# Side chains at the interface of a nanobody and a DUF488 protein

The target, a bacterial DUF488 domain-containing protein: MLYTASFYHPDHWVGTAYRISRAHPRGQRTNWETQPFLYPSRQLLTEYRDGDVDFAGLTERYREELRTNYNWEADFQDWLNSLKPDEDYTLLCFEPEGEPCHRRVAAAWLLETLPELKLGQMR

The starting binder, a nanobody (VHH): QVQLVESGGGLVQPGGSLRLSCAASGFTLYLYLMTWVRQAPGKGPEWIATIILMNLKYYADSTKGRFTISRDNAKNTLYLQMTSLKPEDTALYYCARRKSLRNSPLEFAYRGPGTQVTVSS

Modelled complex:
């Protein structure tokens, strides 16, 4: 199943946890894998932080970045092929539960891409 | 192991039609950039078509409108539907797992042995 969670709620992490933000909490031990193909670009993050794009615009741009990464990077295709429908995965980033976050956009994209992958909980 | 096996080639008259099949094993076909390539005798390879996620399809100008790439995800099989065939379409046709869209369309991670298509009266 596919889950999303905050770094700040480790009790909500299920199965293999993937960090999909470029940064992570200071002073915490890592018990996650990284998946750089799911990081938003530095340019997009800067534009969002500066207010040049809202979350709807981030969503559209980030989905375009995911499609580009898939099309250009064979390692991303191989990672997608490695995901098993009977195993659990959690996508991690900073935002509190219920707040807008690219982790939910990434999860929706993965569920569209891998139709045998089931939705767990998006927190 | 990754394997690609083409079938459906043969002899056909000008104006005829054929459907080529490419059976894939060892990987989930729809997750990769799948492509058809042809090579005529004494010529270099020519890219025909690529299919990617969400059924997005790209075609070479030489066969656009006559050839259609498709797949059956349940059968893990790629197809090339060819119509209005011409003598210049005579070639060995093979499917391949393309590396990326930013690489040459002729750079493959894997390819099949191919199936012969001969168009003559």
């Amino acid at each position: 199943m596919l889950y999303t969670a905050s770094f700040y709620h480790p009790d909500h992490w299920v199965g293999t946890a993937y960090r999909i933000s470029r940064a992570h909490p200071r002073g915490q031990r890592t018990n996650w894998e990284t998946q750089p193909f799911l990081y938003p670009s530095r340019q997009l993050l800067t534009e969002y932080r500066d207010g040049d794009v809202d979350f709807a615009g981030l969503t559209e741009r980030y989905r375009e970045e995911l499609r580009t990464n898939y099309n250009w990077e064979a390692d991303f295709q191989d990672w997608l092929n490695s995901l098993k429908p009977d195993e659990d995965y959690t996508l991690l980033c900073f935002e509190p539960e219920g707040e807008p976050c690219h982790r939910r956009v990434a999860a929706a994209w993965l569920l569209e891409t891998l139709p045998e992958l089931k939705l767990g909980q998006m927190r | 192991q990754v394997q690609l096996v083409e079938s459906g080639g043969g002899l056909v008259q000008p104006g005829g039609s054929l459907r080529l099949s490419c059976a894939a094993s060892g990987f989930t076909l729809y997750l990769y950039l799948m492509t058809w390539v042809r090579q005529a005798p004494g010529k270099g390879p020519e890219w025909i078509a690529t299919i990617i996620l969400m059924n997005l399809k790209y075609y070479a100008d030489s066969t656009k409108g006559r050839f259609t790439i498709s797949r059956d995800n349940a059968k893990n099989t790629l197809y090339l539907q060819m119509t209005s065939l011409k003598p210049e379409d005579t070639a060995l046709y093979y499917c391949a797992r393309r590396k990326s869209l930013r690489n040459s369309p002729l750079e493959f991670a894997y390819r099949g042995p191919g199936t012969q298509v001969t168009v003559s009266s």

The site is mostly helical and draws on two stretches of the target, Arg67 to Pro85 and Trp109 to Glu116. All structures and binding outcomes here come from computation, not from experiment. Residues are numbered sequentially along each chain, not by an antibody scheme.

Each candidate changes the working design, meaning the best nanobody so far. At first this is the starting binder, which cannot be placed reliably on the target.

## The three binding loops

Should Met54Lys, in CDR2, be avoided, when no contacts can be assigned to the methionine? Yes, predicted binding drops. The candidate has no reliable pose either, so contacts cannot explain the result.

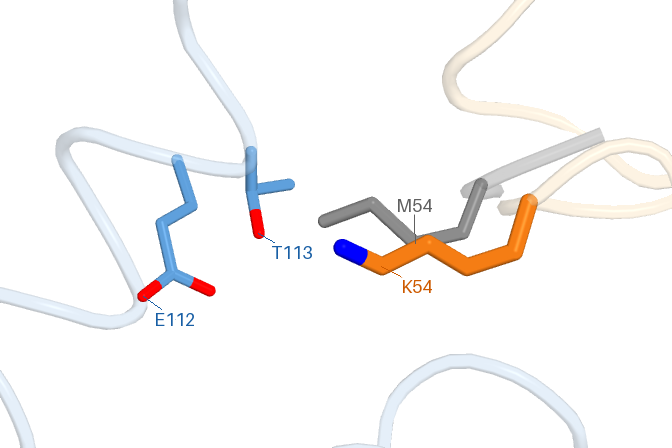
Met54Lys near target Glu112 and Thr113, with the old side chain in gray, the new one in orange and target residues in blue. The close-ups each come from a single predicted structure, whose polar contacts are dashed; some don't hold up in repeat predictions, and the text doesn't count them.

Leu101, in the binder's CDR3, likewise has no known partners. Is Leu101Pro an improvement over the working design? No, it is a predicted step backward. Proline may restrict the loop unhelpfully, but with the pose still uncertain this is only a guess.

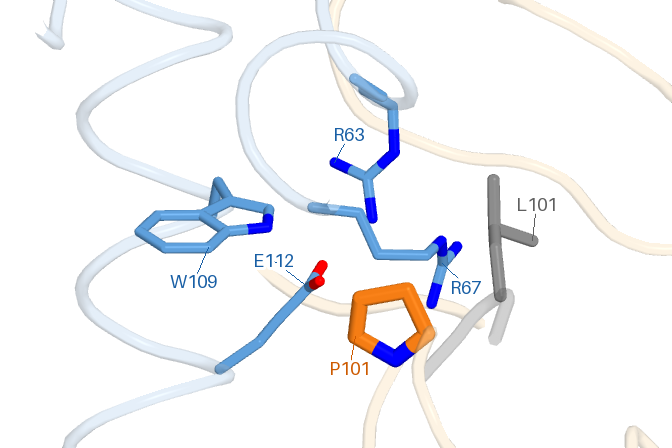
Leu101Pro, with the old binder laid onto the new pose, near target Arg63, Arg67, Trp109 and Glu112.

The partners of Thr28, in the binder's CDR1, are also undefined. Briefly, what does Thr28Arg do to binding? It is predicted to improve it, and the candidate becomes the working design.

A credible pose now appears. Arg28 hydrogen-bonds to the backbone of target Leu80, Asn81 and Leu83 and forms a salt bridge with target Glu116. It also rests against Asn81 and bonds to it through its own backbone. Arginine's length and many donors probably let it reach carbonyls at a helix end that threonine cannot.

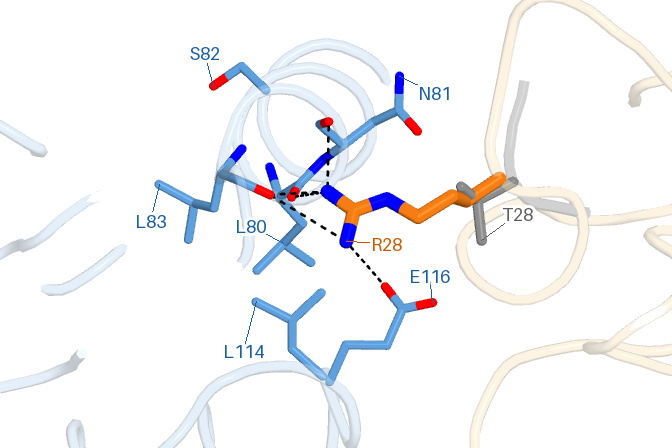
Thr28Arg with target Leu80, Asn81, Ser82, Leu83, Leu114 and Glu116.

## CDR2 and the helices facing it

The binder's Leu53 lies against target Tyr70, Trp109 and Thr113. True or false: Leu53Glu would cost some binding? True, and the predicted loss is large. The pose becomes unreliable, plausibly because a charge is costly to bury in this largely nonpolar patch.

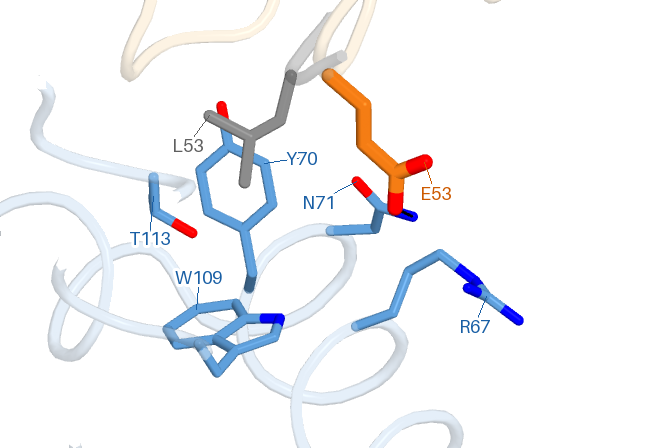
Leu53Glu with target Arg67, Tyr70, Asn71, Trp109 and Thr113.

Is Leu53Phe, at the same patch, an improvement or a regression? A large regression in computed binding, again with no dependable placement. Being hydrophobic is apparently not enough, and the rigid ring may be too big for the space.

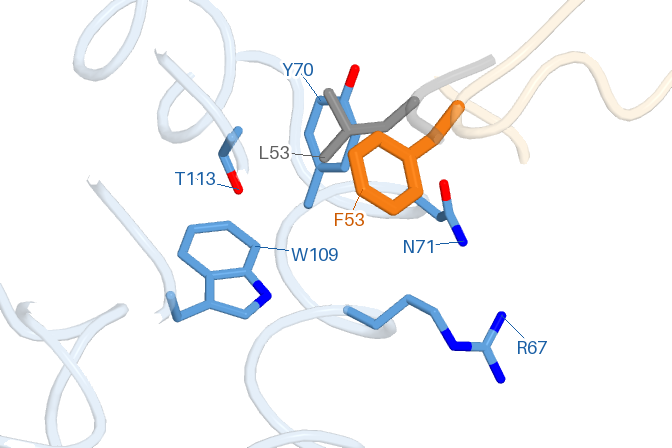
Leu53Phe with target Arg67, Tyr70, Asn71, Trp109 and Thr113.

The binder's Met54 only grazes target Glu112 and Thr113, and its Leu56 makes no lasting contact. Should Met54Phe + Leu56Glu be avoided? No, the pair boosts predicted binding greatly, and both changes are carried forward.

Phe54 settles against target Glu112 and Thr113, while Glu56 forms a salt bridge with target Arg67. The backbone of binder Tyr32 also gains a hydrogen bond to target Tyr70. Fuller packing and charge pairing could both help, but their shares cannot be separated.

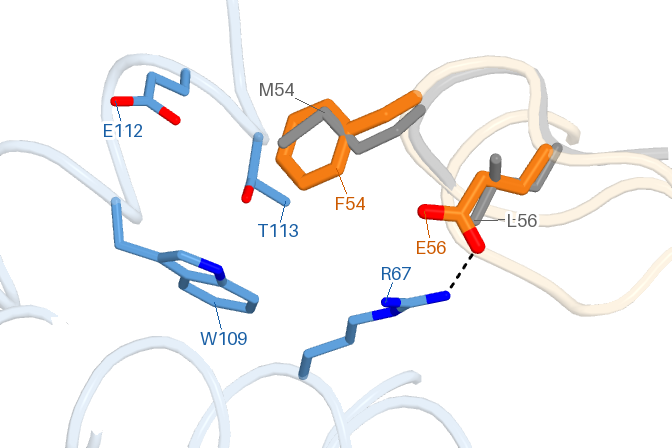
Met54Phe + Leu56Glu with target Arg67, Trp109, Glu112 and Thr113.

## CDR3 beside target Asn71 and Trp72

The binder's Ser100 touches target Trp72 and hydrogen-bonds to its backbone. Is Ser100Gln an improvement over the working design? No, it is modelled as a long step backward, with no trustworthy pose. Glutamine can also form hydrogen bonds, but is probably too long to sit so near the target's backbone.

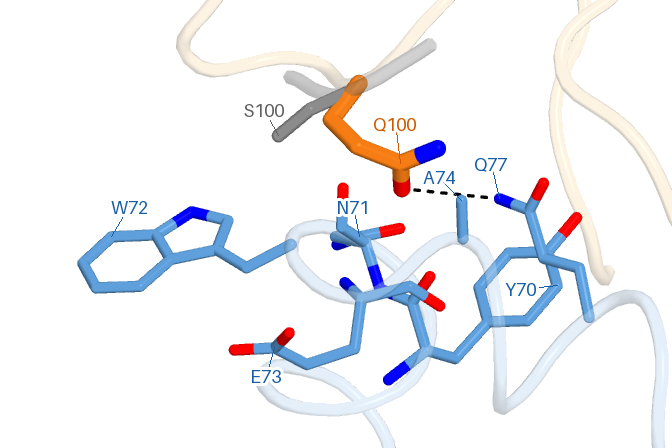
Ser100Gln with target Tyr70, Asn71, Trp72, Glu73, Ala74 and Gln77.

The binder's Leu101 now leans on target Asn71, and their backbones share a hydrogen bond. In short, how does Leu101Asn affect binding? It is expected to impair it. Both contacts survive, so they do not account for the decline.

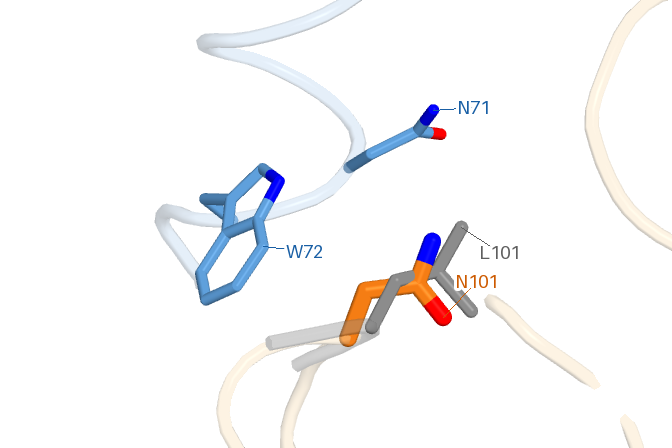
Leu101Asn with target Asn71 and Trp72.

## CDR1 and CDR2 across the helical face

Back at the patch of target Tyr70, Trp109 and Thr113, is it true that Leu53Ile would cost some binding? No, predicted binding is about the same, and the working design keeps leucine. Isoleucine touches Tyr70 and Trp109, though not Thr113. Set beside glutamate and phenylalanine, this suggests that the patch suits an aliphatic side chain of about leucine's size.

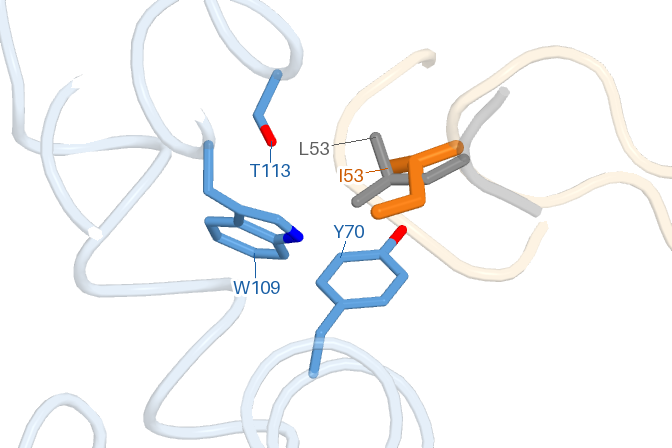
Leu53Ile with target Tyr70, Trp109 and Thr113.

The binder's Leu31 nestles among target Leu80, Asn81 and Leu114, with its backbone hydrogen-bonded to target Tyr70. Is Leu31Tyr an improvement or a regression? A severe predicted regression. The nanobody can no longer be placed with confidence, perhaps because the ring overfills a confined space.

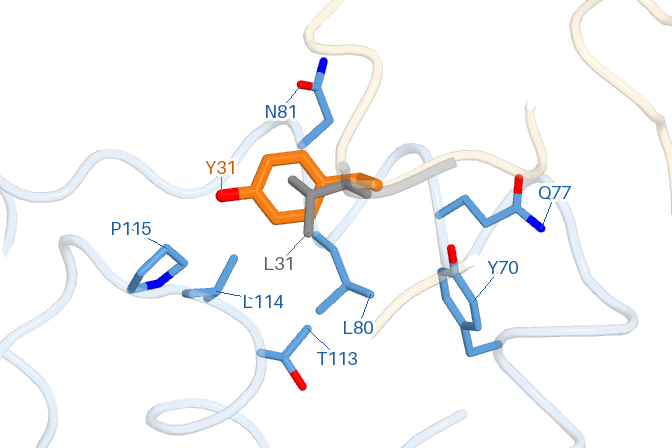
Leu31Tyr with target Tyr70, Gln77, Leu80, Asn81, Thr113, Leu114 and Pro115.

In the working design, Arg28 bonds to target Asn81 and the backbone around it, while Leu53 meets target Tyr70, Trp109 and Thr113. Should Arg28Gln + Leu53Asn be avoided? Yes, computed binding falls sharply and no clear pose remains. Glutamine has less reach and fewer donors than arginine, and asparagine brings polarity to a nonpolar patch. Either change, or both, could be responsible.

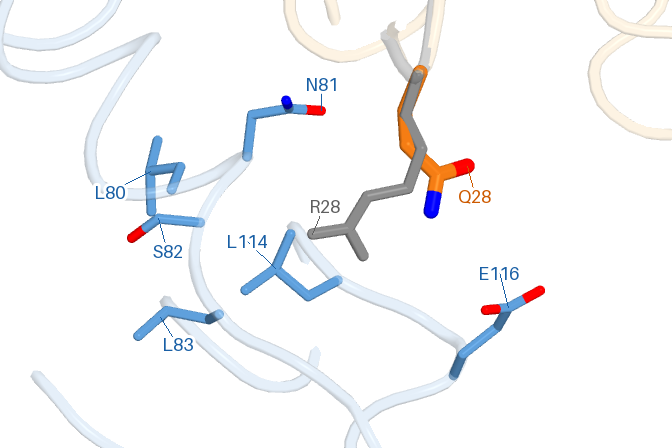
Arg28Gln with target Leu80, Asn81, Ser82, Leu83, Leu114 and Glu116.

## The charges at target Arg67 and Glu73

The binder's Glu56 pairs with target Arg67. Is Glu56Tyr an improvement over the working design? No, it is predicted to bind far less well. Tyrosine only brushes Arg67, which suggests that the salt bridge matters and that a neutral ring cannot replace it.

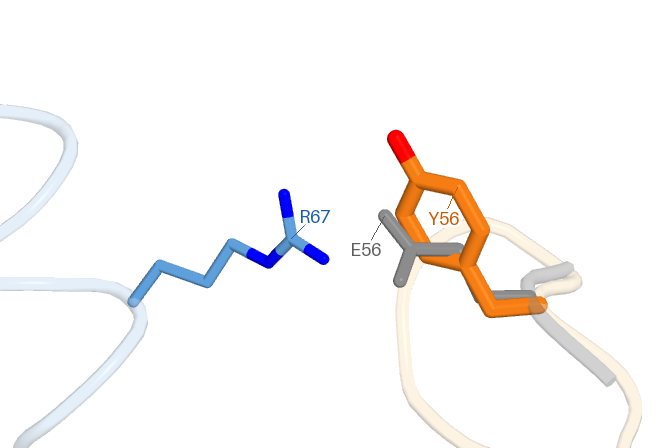
Glu56Tyr with target Arg67.

Arg102, in the binder's CDR3, rests on target Trp72 and forms a salt bridge with target Glu73. Briefly, what does Arg102Thr do to binding? It impairs it badly in the prediction. Threonine still touches Trp72, but the salt bridge goes, as does the bond from binder Tyr32's backbone to target Tyr70. The missing charge pair is the likeliest cause.

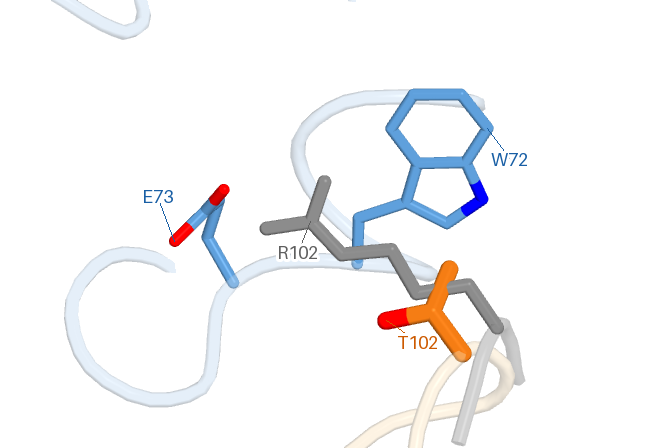
Arg102Thr with target Trp72 and Glu73.

## Around target Tyr70 and Gln77

Leu33, in the binder's CDR1, sits against target Tyr70. True or false: Leu33Gln would cost some binding? False; predicted binding rises, and the change joins the working design.

Gln33 keeps the Tyr70 contact, reaches target Gln77, and hydrogen-bonds to the backbone of target Tyr70 and Asn71. Tyr70 also gains packing from binder Ile52 and a bond from the backbone of binder Leu53, while losing the one from binder Tyr32. The amide probably helps by satisfying backbone groups that leucine cannot bond with.

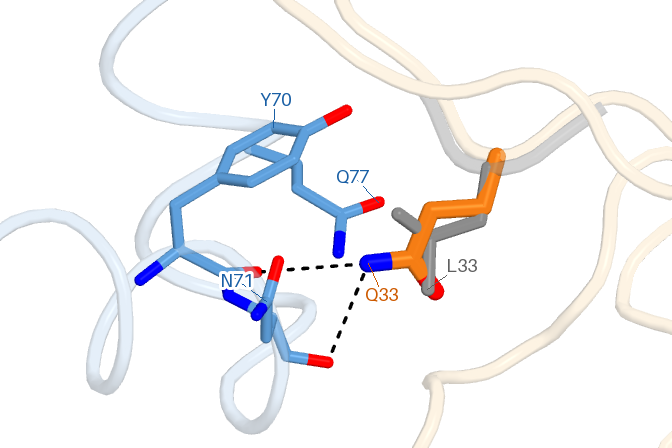
Leu33Gln with target Tyr70, Asn71 and Gln77.

The binder's Leu31 still touches target Leu80, Asn81 and Leu114. Is Leu31Val an improvement or a regression? An improvement in modelled binding, and it is carried forward.

Val31 keeps the backbone bond to target Tyr70 and lies against target Gln77, Leu80 and Asn81. Binder Tyr30 takes up the contact with target Leu114, while binder Leu53 loses touch with target Trp109. Given how tyrosine fares here, a compact side chain may let the loop seat more comfortably.

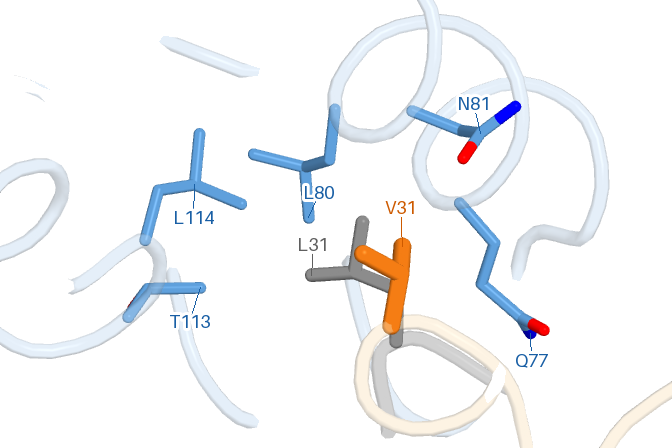
Leu31Val with target Gln77, Leu80, Asn81, Thr113 and Leu114.

Ile52, in the binder's CDR2, contacts target Tyr70. Should Ile52His be avoided? Yes, expected binding drops, so isoleucine stays.

Histidine still meets Tyr70, but other contacts shift. Binder Phe54 trades target Glu112 for Arg67 and Tyr70, and binder Leu101 gains target Trp72. Binder Gln33 loses its bond to the target's Tyr70 backbone and its contact with Gln77, which may outweigh the gains.

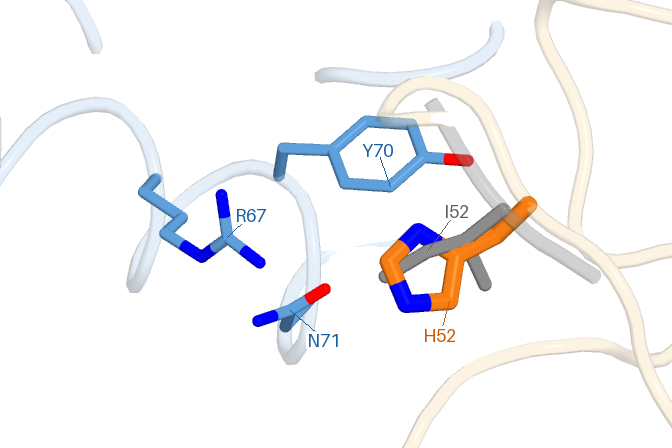
Ile52His with target Arg67, Tyr70 and Asn71.

## The whole interface

The best design carries Thr28Arg + Leu31Val + Leu33Gln + Met54Phe + Leu56Glu. It has a confidently modelled interface and is predicted to bind far better than the start.

Its sequence: QVQLVESGGGLVQPGGSLRLSCAASGFRLYVYQMTWVRQAPGKGPEWIATIILFNEKYYADSTKGRFTISRDNAKNTLYLQMTSLKPEDTALYYCARRKSLRNSPLEFAYRGPGTQVTVSS

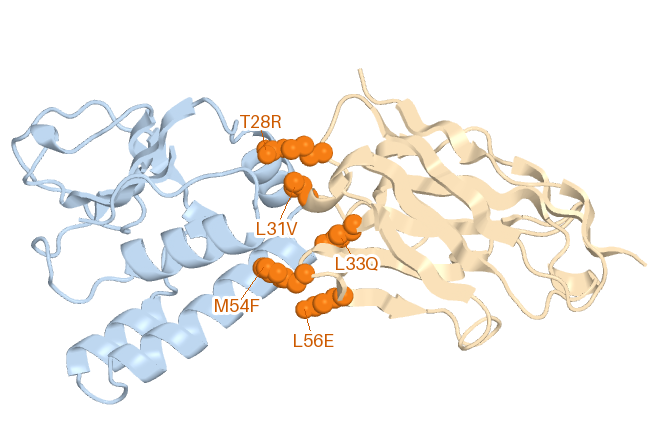
The final complex, with the target in pale blue, the binder in pale orange and side chains that differ from the start as orange spheres.

In CDR1, the predictions favor side chains that bond to the target's backbone: arginine at 28, which also pairs with target Glu116, and glutamine at 33. Position 31 does best with compact valine. Binder Tyr30 and Tyr32 hydrogen-bond to target Glu116 and Asp78 respectively, though no candidate tests them.

In CDR2, they favor isoleucine at 52 and leucine or isoleucine at 53, both against target Tyr70. Glutamate at 56 answers target Arg67, and phenylalanine at 54 covers target Glu112 and Thr113, although the ring's separate value is unknown.

In CDR3, they favor small, polar serine at 100, leucine at 101 and a positive arginine at 102, along target Asn71, Trp72 and Glu73. The binder's untested Arg97 adds a salt bridge to target Asp78.

The predictions argue against aromatic rings at 31 and 53, a negative charge at 53, histidine at 52, lysine at 54, a long side chain at 100, proline or asparagine at 101, and giving up the charge at 56 or 102.